# An antibody Fv against a mycobacterial ESAT-6-like protein

Our starting design is an antibody Fv that sits across the helices of an ESAT-6-like protein from Mycobacteriaceae, on a surface rich in acidic residues. Every structure and outcome here comes from a prediction model, and nothing has been measured in an assay.

Target: MSTDITVQFERTRQLAAELDAEAAKVKQILEEETALMADIGGMWSGTASEQFNQQYREWNKEADEEAQALDQLCAAVHAGIDTLNTTESDVAGMFT

Starting design: VH: QVQLQESGPGLVAPSQSLSITCTVSGFSLLAYNVNWVRQPPGKGLEWLGMIKSDGTTYYNSALKSRLSISKDNSKSQVFLKMNSLHTDDTARYYCARDQLMRMAYWGQGTTLTVSS VL: DIVLTQSPASLSASVGETVTITCRASGNIGWDLAWYQQKQGKSPQLLVYYASILKDGVPSRFSGSGSGTQYSLKINSLQPDDFGSYYCQHLGLDSKTFGGGTKLEIK

Folding the sequences together gives this model.
Amino acid sequence: MSTDITVQFERTRQLAAELDAEAAKVKQILEEETALMADIGGMWSGTASEQFNQQYREWNKEADEEAQALDQLCAAVHAGIDTLNTTESDVAGMFT
Amino acid sequence: QVQLQESGPGLVAPSQSLSITCTVSGFSLLAYNVNWVRQPPGKGLEWLGMIKSDGTTYYNSALKSRLSISKDNSKSQVFLKMNSLHTDDTARYYCARDQLMRMAYWGQGTTLTVSS
Amino acid sequence: DIVLTQSPASLSASVGETVTITCRASGNIGWDLAWYQQKQGKSPQLLVYYASILKDGVPSRFSGSGSGTQYSLKINSLQPDDFGSYYCQHLGLDSKTFGGGTKLEIK
Repeated sequence: MSTDITVQFERTRQLAAELDAEAAKVKQILEEETALMADIGGMWSGTASEQFNQQYREWNKEADEEAQALDQLCAAVHAGIDTLNTTESDVAGMFT
Repeated sequence: QVQLQESGPGLVAPSQSLSITCTVSGFSLLAYNVNWVRQPPGKGLEWLGMIKSDGTTYYNSALKSRLSISKDNSKSQVFLKMNSLHTDDTARYYCARDQLMRMAYWGQGTTLTVSS
Repeated sequence: DIVLTQSPASLSASVGETVTITCRASGNIGWDLAWYQQKQGKSPQLLVYYASILKDGVPSRFSGSGSGTQYSLKINSLQPDDFGSYYCQHLGLDSKTFGGGTKLEIK
């Protein structure tokens, strides 16, 4: 039944770490796409790239928002784990 | 709250090695890249290298032969190691969190003096 | 690695003036450029990324521009709090070199 509370917390922390790693992969893809789009804009140099620059800035805002949402999701999972760990420690102390 | 804090030996003799630790809190090293930057007294910023969330490292090509960056994700620590120190390596050493190729969060820095 | 050359190395200006700091890249880096402010005794602060996007919370009197190999940071209506050093940085995937810096002194 309880493969022990310690094992459950360790497994939950492992899943949270896997979520962090997947979020980092998404952010890495956004970084690479951002750099590619910046390189494309630079190939034209001067005024020819001005309209592309506007589209690129809009895309950057959306990429920032996605990265922030991923950060908030990961932070919420870790905060939830910390709350569970604190609550379990408090309950355990009540029986000693 | 995102925090980075550097700690190091302060004073080191020439030809020896340096190890500086960046301790982070408020974020996971599995999710963010960390950069190292130094600033000699009265001079500008010099990028040293970075370690990405997946452990991949990149270095300033001029210093690459002397630098090593590693991390311990479970301890929330990033390590900068530099061999064969010279007096020119005297500087303030910063770590900074990299988000979408932007270094918006910096530590306060730690001073290294290389002197006999 | 890309080399960034900033100019001027230093300048003095009065409160209320407009100043422009320039950064030249040794090769085409498109929009992969950031600007930082560093006040004496403090860590650097990000102002602008991707050549022209202001970081949240940065006053609108700061603006970045340029592409390719030529970039500028413009500060309109200079304030006393703008005193310090300014650095451009290449936002490379594998290299993030800084320019030599520009020291701005308020008269």

Numbering is sequential along each chain, and antibody residues are labelled heavy-chain or light-chain. In the middle of the site, heavy-chain L100 and M101 rest on the target around E31, while heavy-chain R102 forms a salt bridge with target D64. Heavy-chain Y32 and Q99 hydrogen-bond to target D71. On the other side, light-chain W31 and Y50 lie against target Y56 and its neighbours.

We compare each mutant with the parent, meaning the best design up to that point.

## The light-chain rim

We begin with light-chain N28Q, which the model finds about as likely to bind as the parent. The asparagine packs against target G42 and hydrogen-bonds to its backbone, whereas the longer glutamine only grazes it. That bond seems to count for little, and the parent stays.

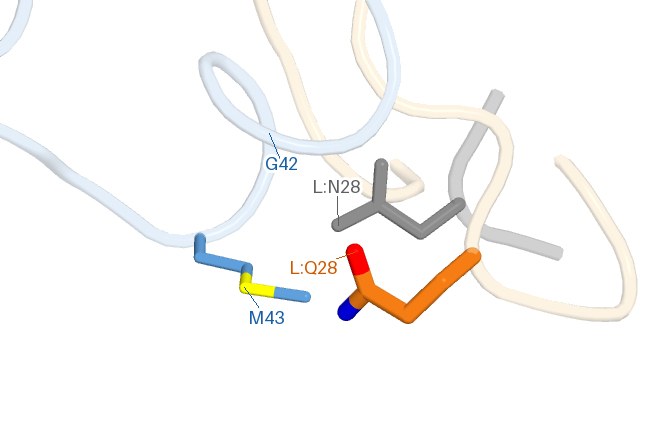
Light-chain N28Q near target G42 and M43, with the old side chain in gray, the new one in orange and target residues in blue. In every panel, a dashed line is a polar contact in that particular model; a bond that most other predictions lack is treated as absent in the text.

Light-chain I53V also leaves the predicted chance of binding about level. The isoleucine rests on target N60, but the model cannot place the mutant with confidence, so we cannot say what the smaller valine does. We keep isoleucine.

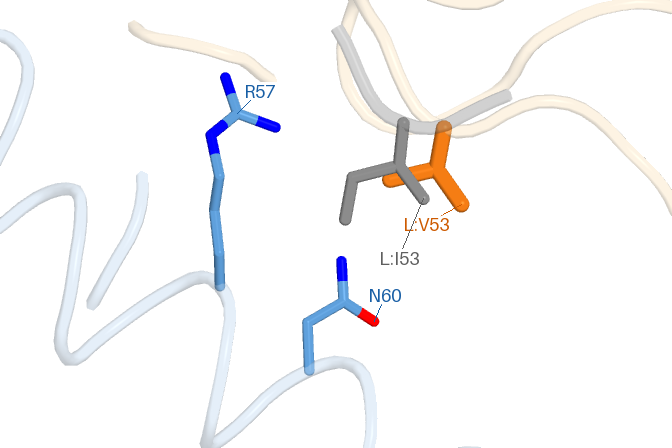
Light-chain I53V, with target R57 and N60.

## The second loop of each chain

With heavy-chain K52Y, binding becomes less likely, by the model. The lysine only brushes target Q28 and E31, and the mutant has no reliable pose. The contacts offer no explanation, and the parent is unchanged.

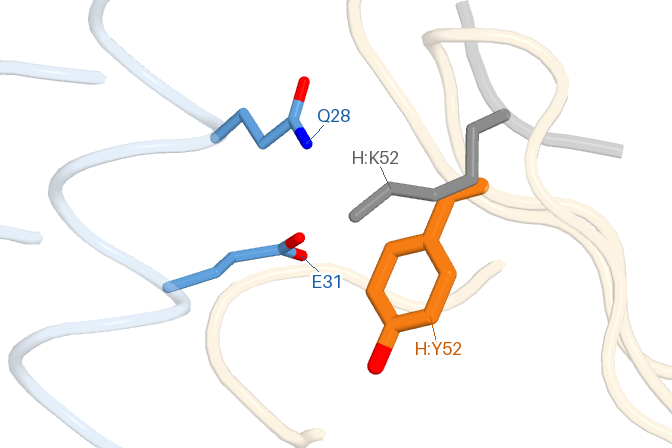
Heavy-chain K52Y, with target Q28 and E31.

Light-chain S52D is more likely to bind, by the model, and becomes the parent. The serine's hydrogen bond to target R57 gives way to a salt bridge, and pairing opposite charges plausibly accounts for the gain. Other contacts move too: heavy-chain A31 now packs on target D20 and heavy-chain Q99 reaches target K27, while light-chain W31 leaves target A38 and G41.

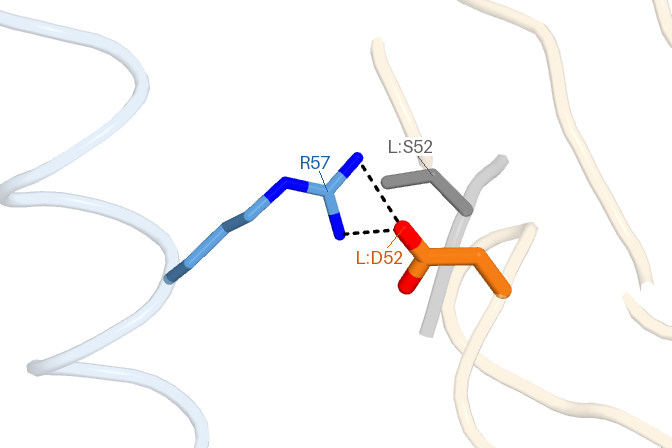
Light-chain S52D, with target R57.

Nearby, light-chain Y50I lowers the predicted likelihood of binding. Both side chains pack against target N60, but the pose shifts, costing the salt bridge from heavy-chain K52 to target E31 and the hydrogen bond from heavy-chain Q99 to target K27. The broad aromatic ring may help seat the whole Fv, and we retain it.

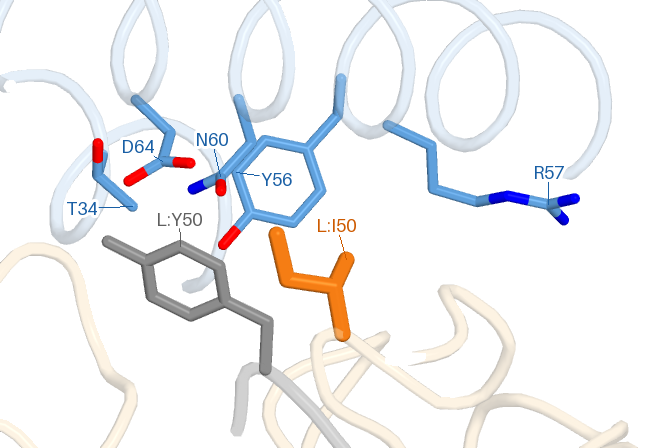
Light-chain Y50I, with target T34, Y56, R57, N60 and D64.

## The heavy-chain loops

For heavy-chain Q99D, the model sees no real change in the chance of binding. Glutamine hydrogen-bonds to target K27 and D71; aspartate gives up those bonds and puts a negative charge beside D71. We might expect a penalty, and the contacts do not tell us why there is none. Glutamine stays.

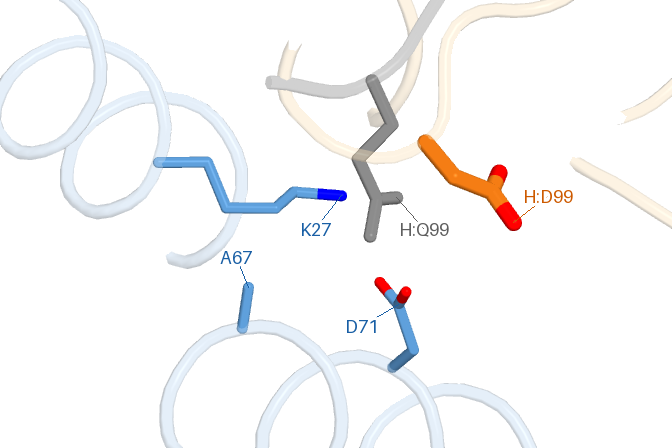
Heavy-chain Q99D, with target K27, A67 and D71.

Heavy-chain S53A makes binding more likely in the prediction, and we carry it forward. Neither serine nor alanine does more than skim target A24. Next door, however, heavy-chain K52 gains a hydrogen bond to target Q28, so the benefit may be indirect, through how the loop settles.

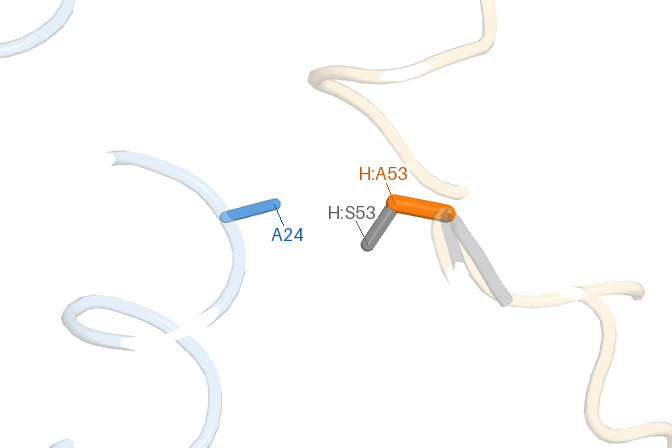
Heavy-chain S53A, with target A24.

The model rates heavy-chain A31S less likely to bind than this parent. Serine, like alanine, packs on target D20 and hydrogen-bonds through its backbone to target K27. With the same contacts on both sides, the cause is unclear, and alanine remains.

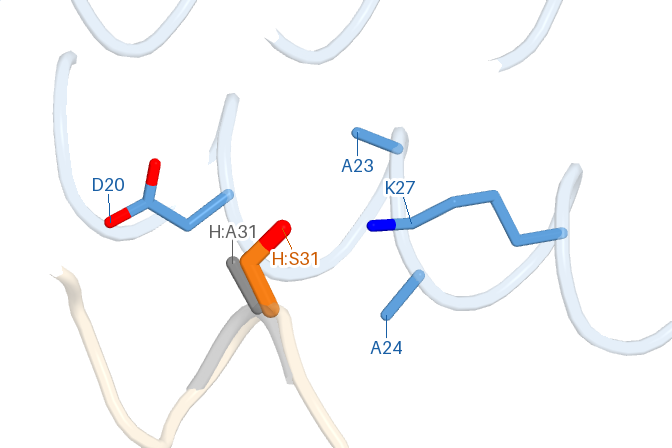
Heavy-chain A31S, with target D20, A23, A24 and K27.

Heavy-chain L100A is far less likely to bind, by the model, and is set aside. Leucine packs against target D64 and A67 while its backbone hydrogen-bonds to target E31. The mutant cannot be positioned confidently, but a reasonable inference is that a methyl group is too small to fill this central spot.

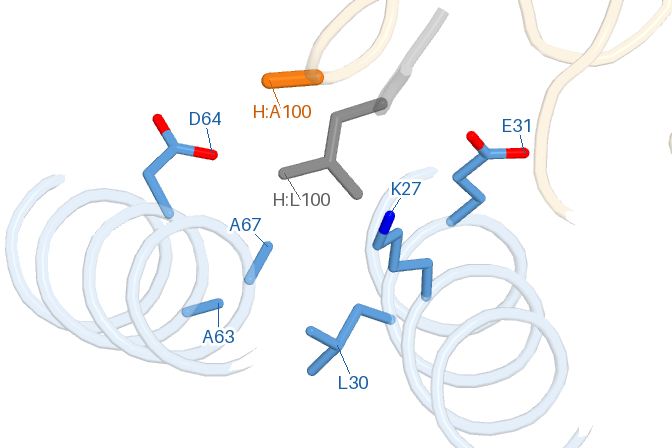
Heavy-chain L100A, with target K27, L30, E31, A63, D64 and A67.

## The light chain around target A38, Y56 and R57

At light-chain D32I, the predicted likelihood of binding rises, giving us a new parent. The aspartate hydrogen-bonds to target Y56, whereas isoleucine packs onto target T34 and A38. A hydrophobic side chain probably suits their methyl groups, and it removes a negative charge from an acidic neighbourhood. The backbones of light-chain G30 and Y50 also gain hydrogen bonds, to target Y56 and R57 respectively.

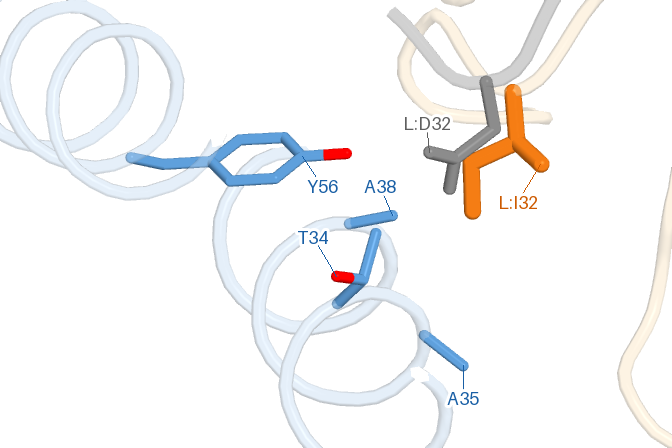
Light-chain D32I, with target T34, A35, A38 and Y56.

On this background, light-chain Y50I again comes out less likely to bind in the model. Packing on target N60 survives, but the backbone hydrogen bond to target R57 goes, and light-chain I32 loses touch with target A38. Once more the tyrosine appears to support contacts beyond its own, so it stays.

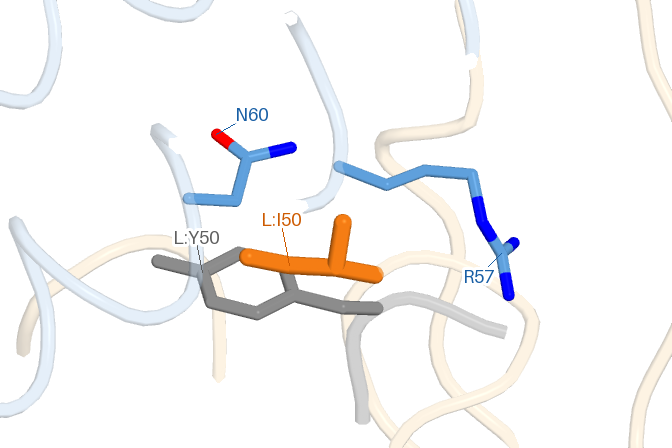
Light-chain Y50I, with target R57 and N60.

Light-chain G30F makes binding far less likely, the model says. The ring packs against target A38, G41, G42 and Y56, but glycine's backbone hydrogen bond to Y56 disappears, as do heavy-chain contacts with target D20 and T34. The added bulk may keep the Fv from settling as before. We keep glycine.

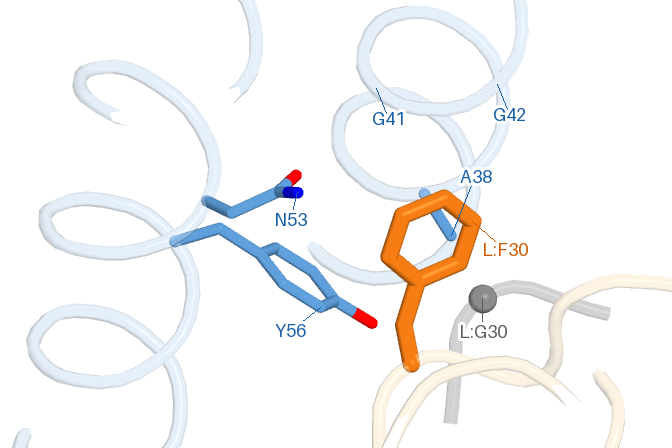
Light-chain G30F, with target A38, G41, G42, N53 and Y56.

The predicted chance of binding falls steeply with light-chain D52N. Asparagine is close to aspartate in shape but neutral, and it trades the salt bridge with target R57 for a hydrogen bond to target Q54. Far away, the first heavy-chain loop loses contacts with target A17 and D20. Since neutral serine also fares worse than aspartate, charge is probably what matters here, and aspartate is retained.

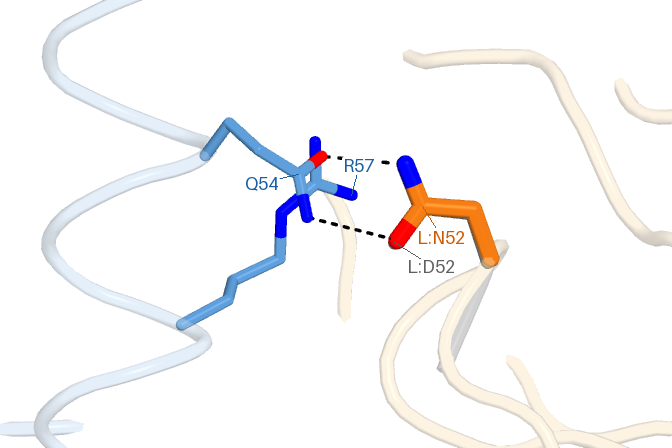
Light-chain D52N with target Q54 and R57, the old binder laid onto the new pose.

## The heavy chain along target D20 to E31

Heavy-chain K52Y, made on the current parent, is more likely to bind, by the model, and is adopted. Lysine's hydrogen bond to target Q28 and salt bridge with target E31 are replaced by tyrosine packing on Q28, and light-chain Y50 gains packing on target D64. The same substitution hurt the starting design, so its value seems to depend on the intervening changes. Neighbouring heavy-chain S53A is a candidate, but no mutant isolates its role.

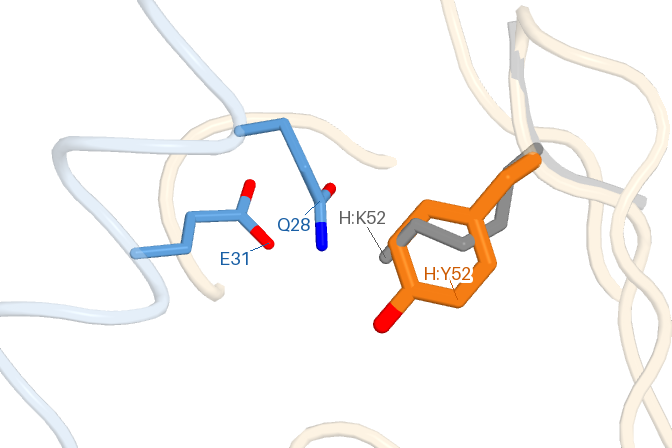
Heavy-chain K52Y, with target Q28 and E31.

Repeating heavy-chain A31S gives a mutant that the model judges far less likely to bind. The backbone hydrogen bond to target K27 holds, but packing on target D20 is lost, along with the heavy-chain Q99 hydrogen bond and L100 packing at K27. Serine also did worse when it kept the D20 contact, so that loss cannot be the whole explanation. Alanine stays.

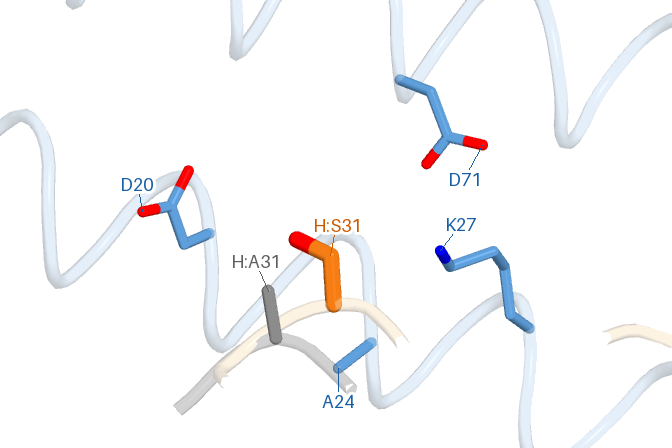
Heavy-chain A31S, with target D20, A24, K27 and D71.

## The interface as a whole

The best design combines heavy-chain K52Y/S53A with light-chain D32I/S52D. By the model, it is far more likely to bind than the starting design, and its interface is predicted with confidence.

Final design: VH: QVQLQESGPGLVAPSQSLSITCTVSGFSLLAYNVNWVRQPPGKGLEWLGMIYADGTTYYNSALKSRLSISKDNSKSQVFLKMNSLHTDDTARYYCARDQLMRMAYWGQGTTLTVSS VL: DIVLTQSPASLSASVGETVTITCRASGNIGWILAWYQQKQGKSPQLLVYYADILKDGVPSRFSGSGSGTQYSLKINSLQPDDFGSYYCQHLGLDSKTFGGGTKLEIK

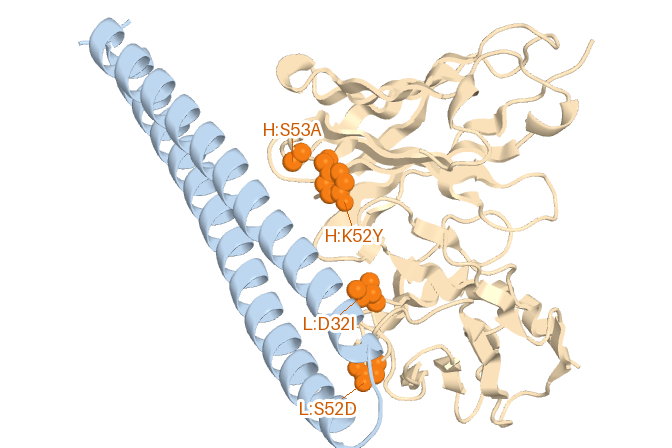
The whole final complex, with the target in pale blue, the binder in pale orange and side chains that differ from the start as orange spheres.

So what does this target want? In the light chain, the predictions favor a negative charge at position 52 facing target R57, a hydrophobic side chain at 32 against target T34 and A38, tyrosine at 50 over target N60, and glycine at 30 beside target Y56. In the heavy chain, they favor leucine at 100 between the helices and alanine at 31 and 53. Tyrosine at heavy-chain 52, against target Q28, is favored only with the other substitutions in place. Heavy-chain Y32 and R102 keep their polar contacts with target D71 and D64, though neither is tested by substitution.

The predictions argue against shrinking heavy-chain L100, adding a hydroxyl at heavy-chain 31, neutralizing light-chain D52, exchanging light-chain Y50 for isoleucine or putting a bulky ring at light-chain 30. The substitutions tried at light-chain 28 and 53 and heavy-chain 99 make little predicted difference.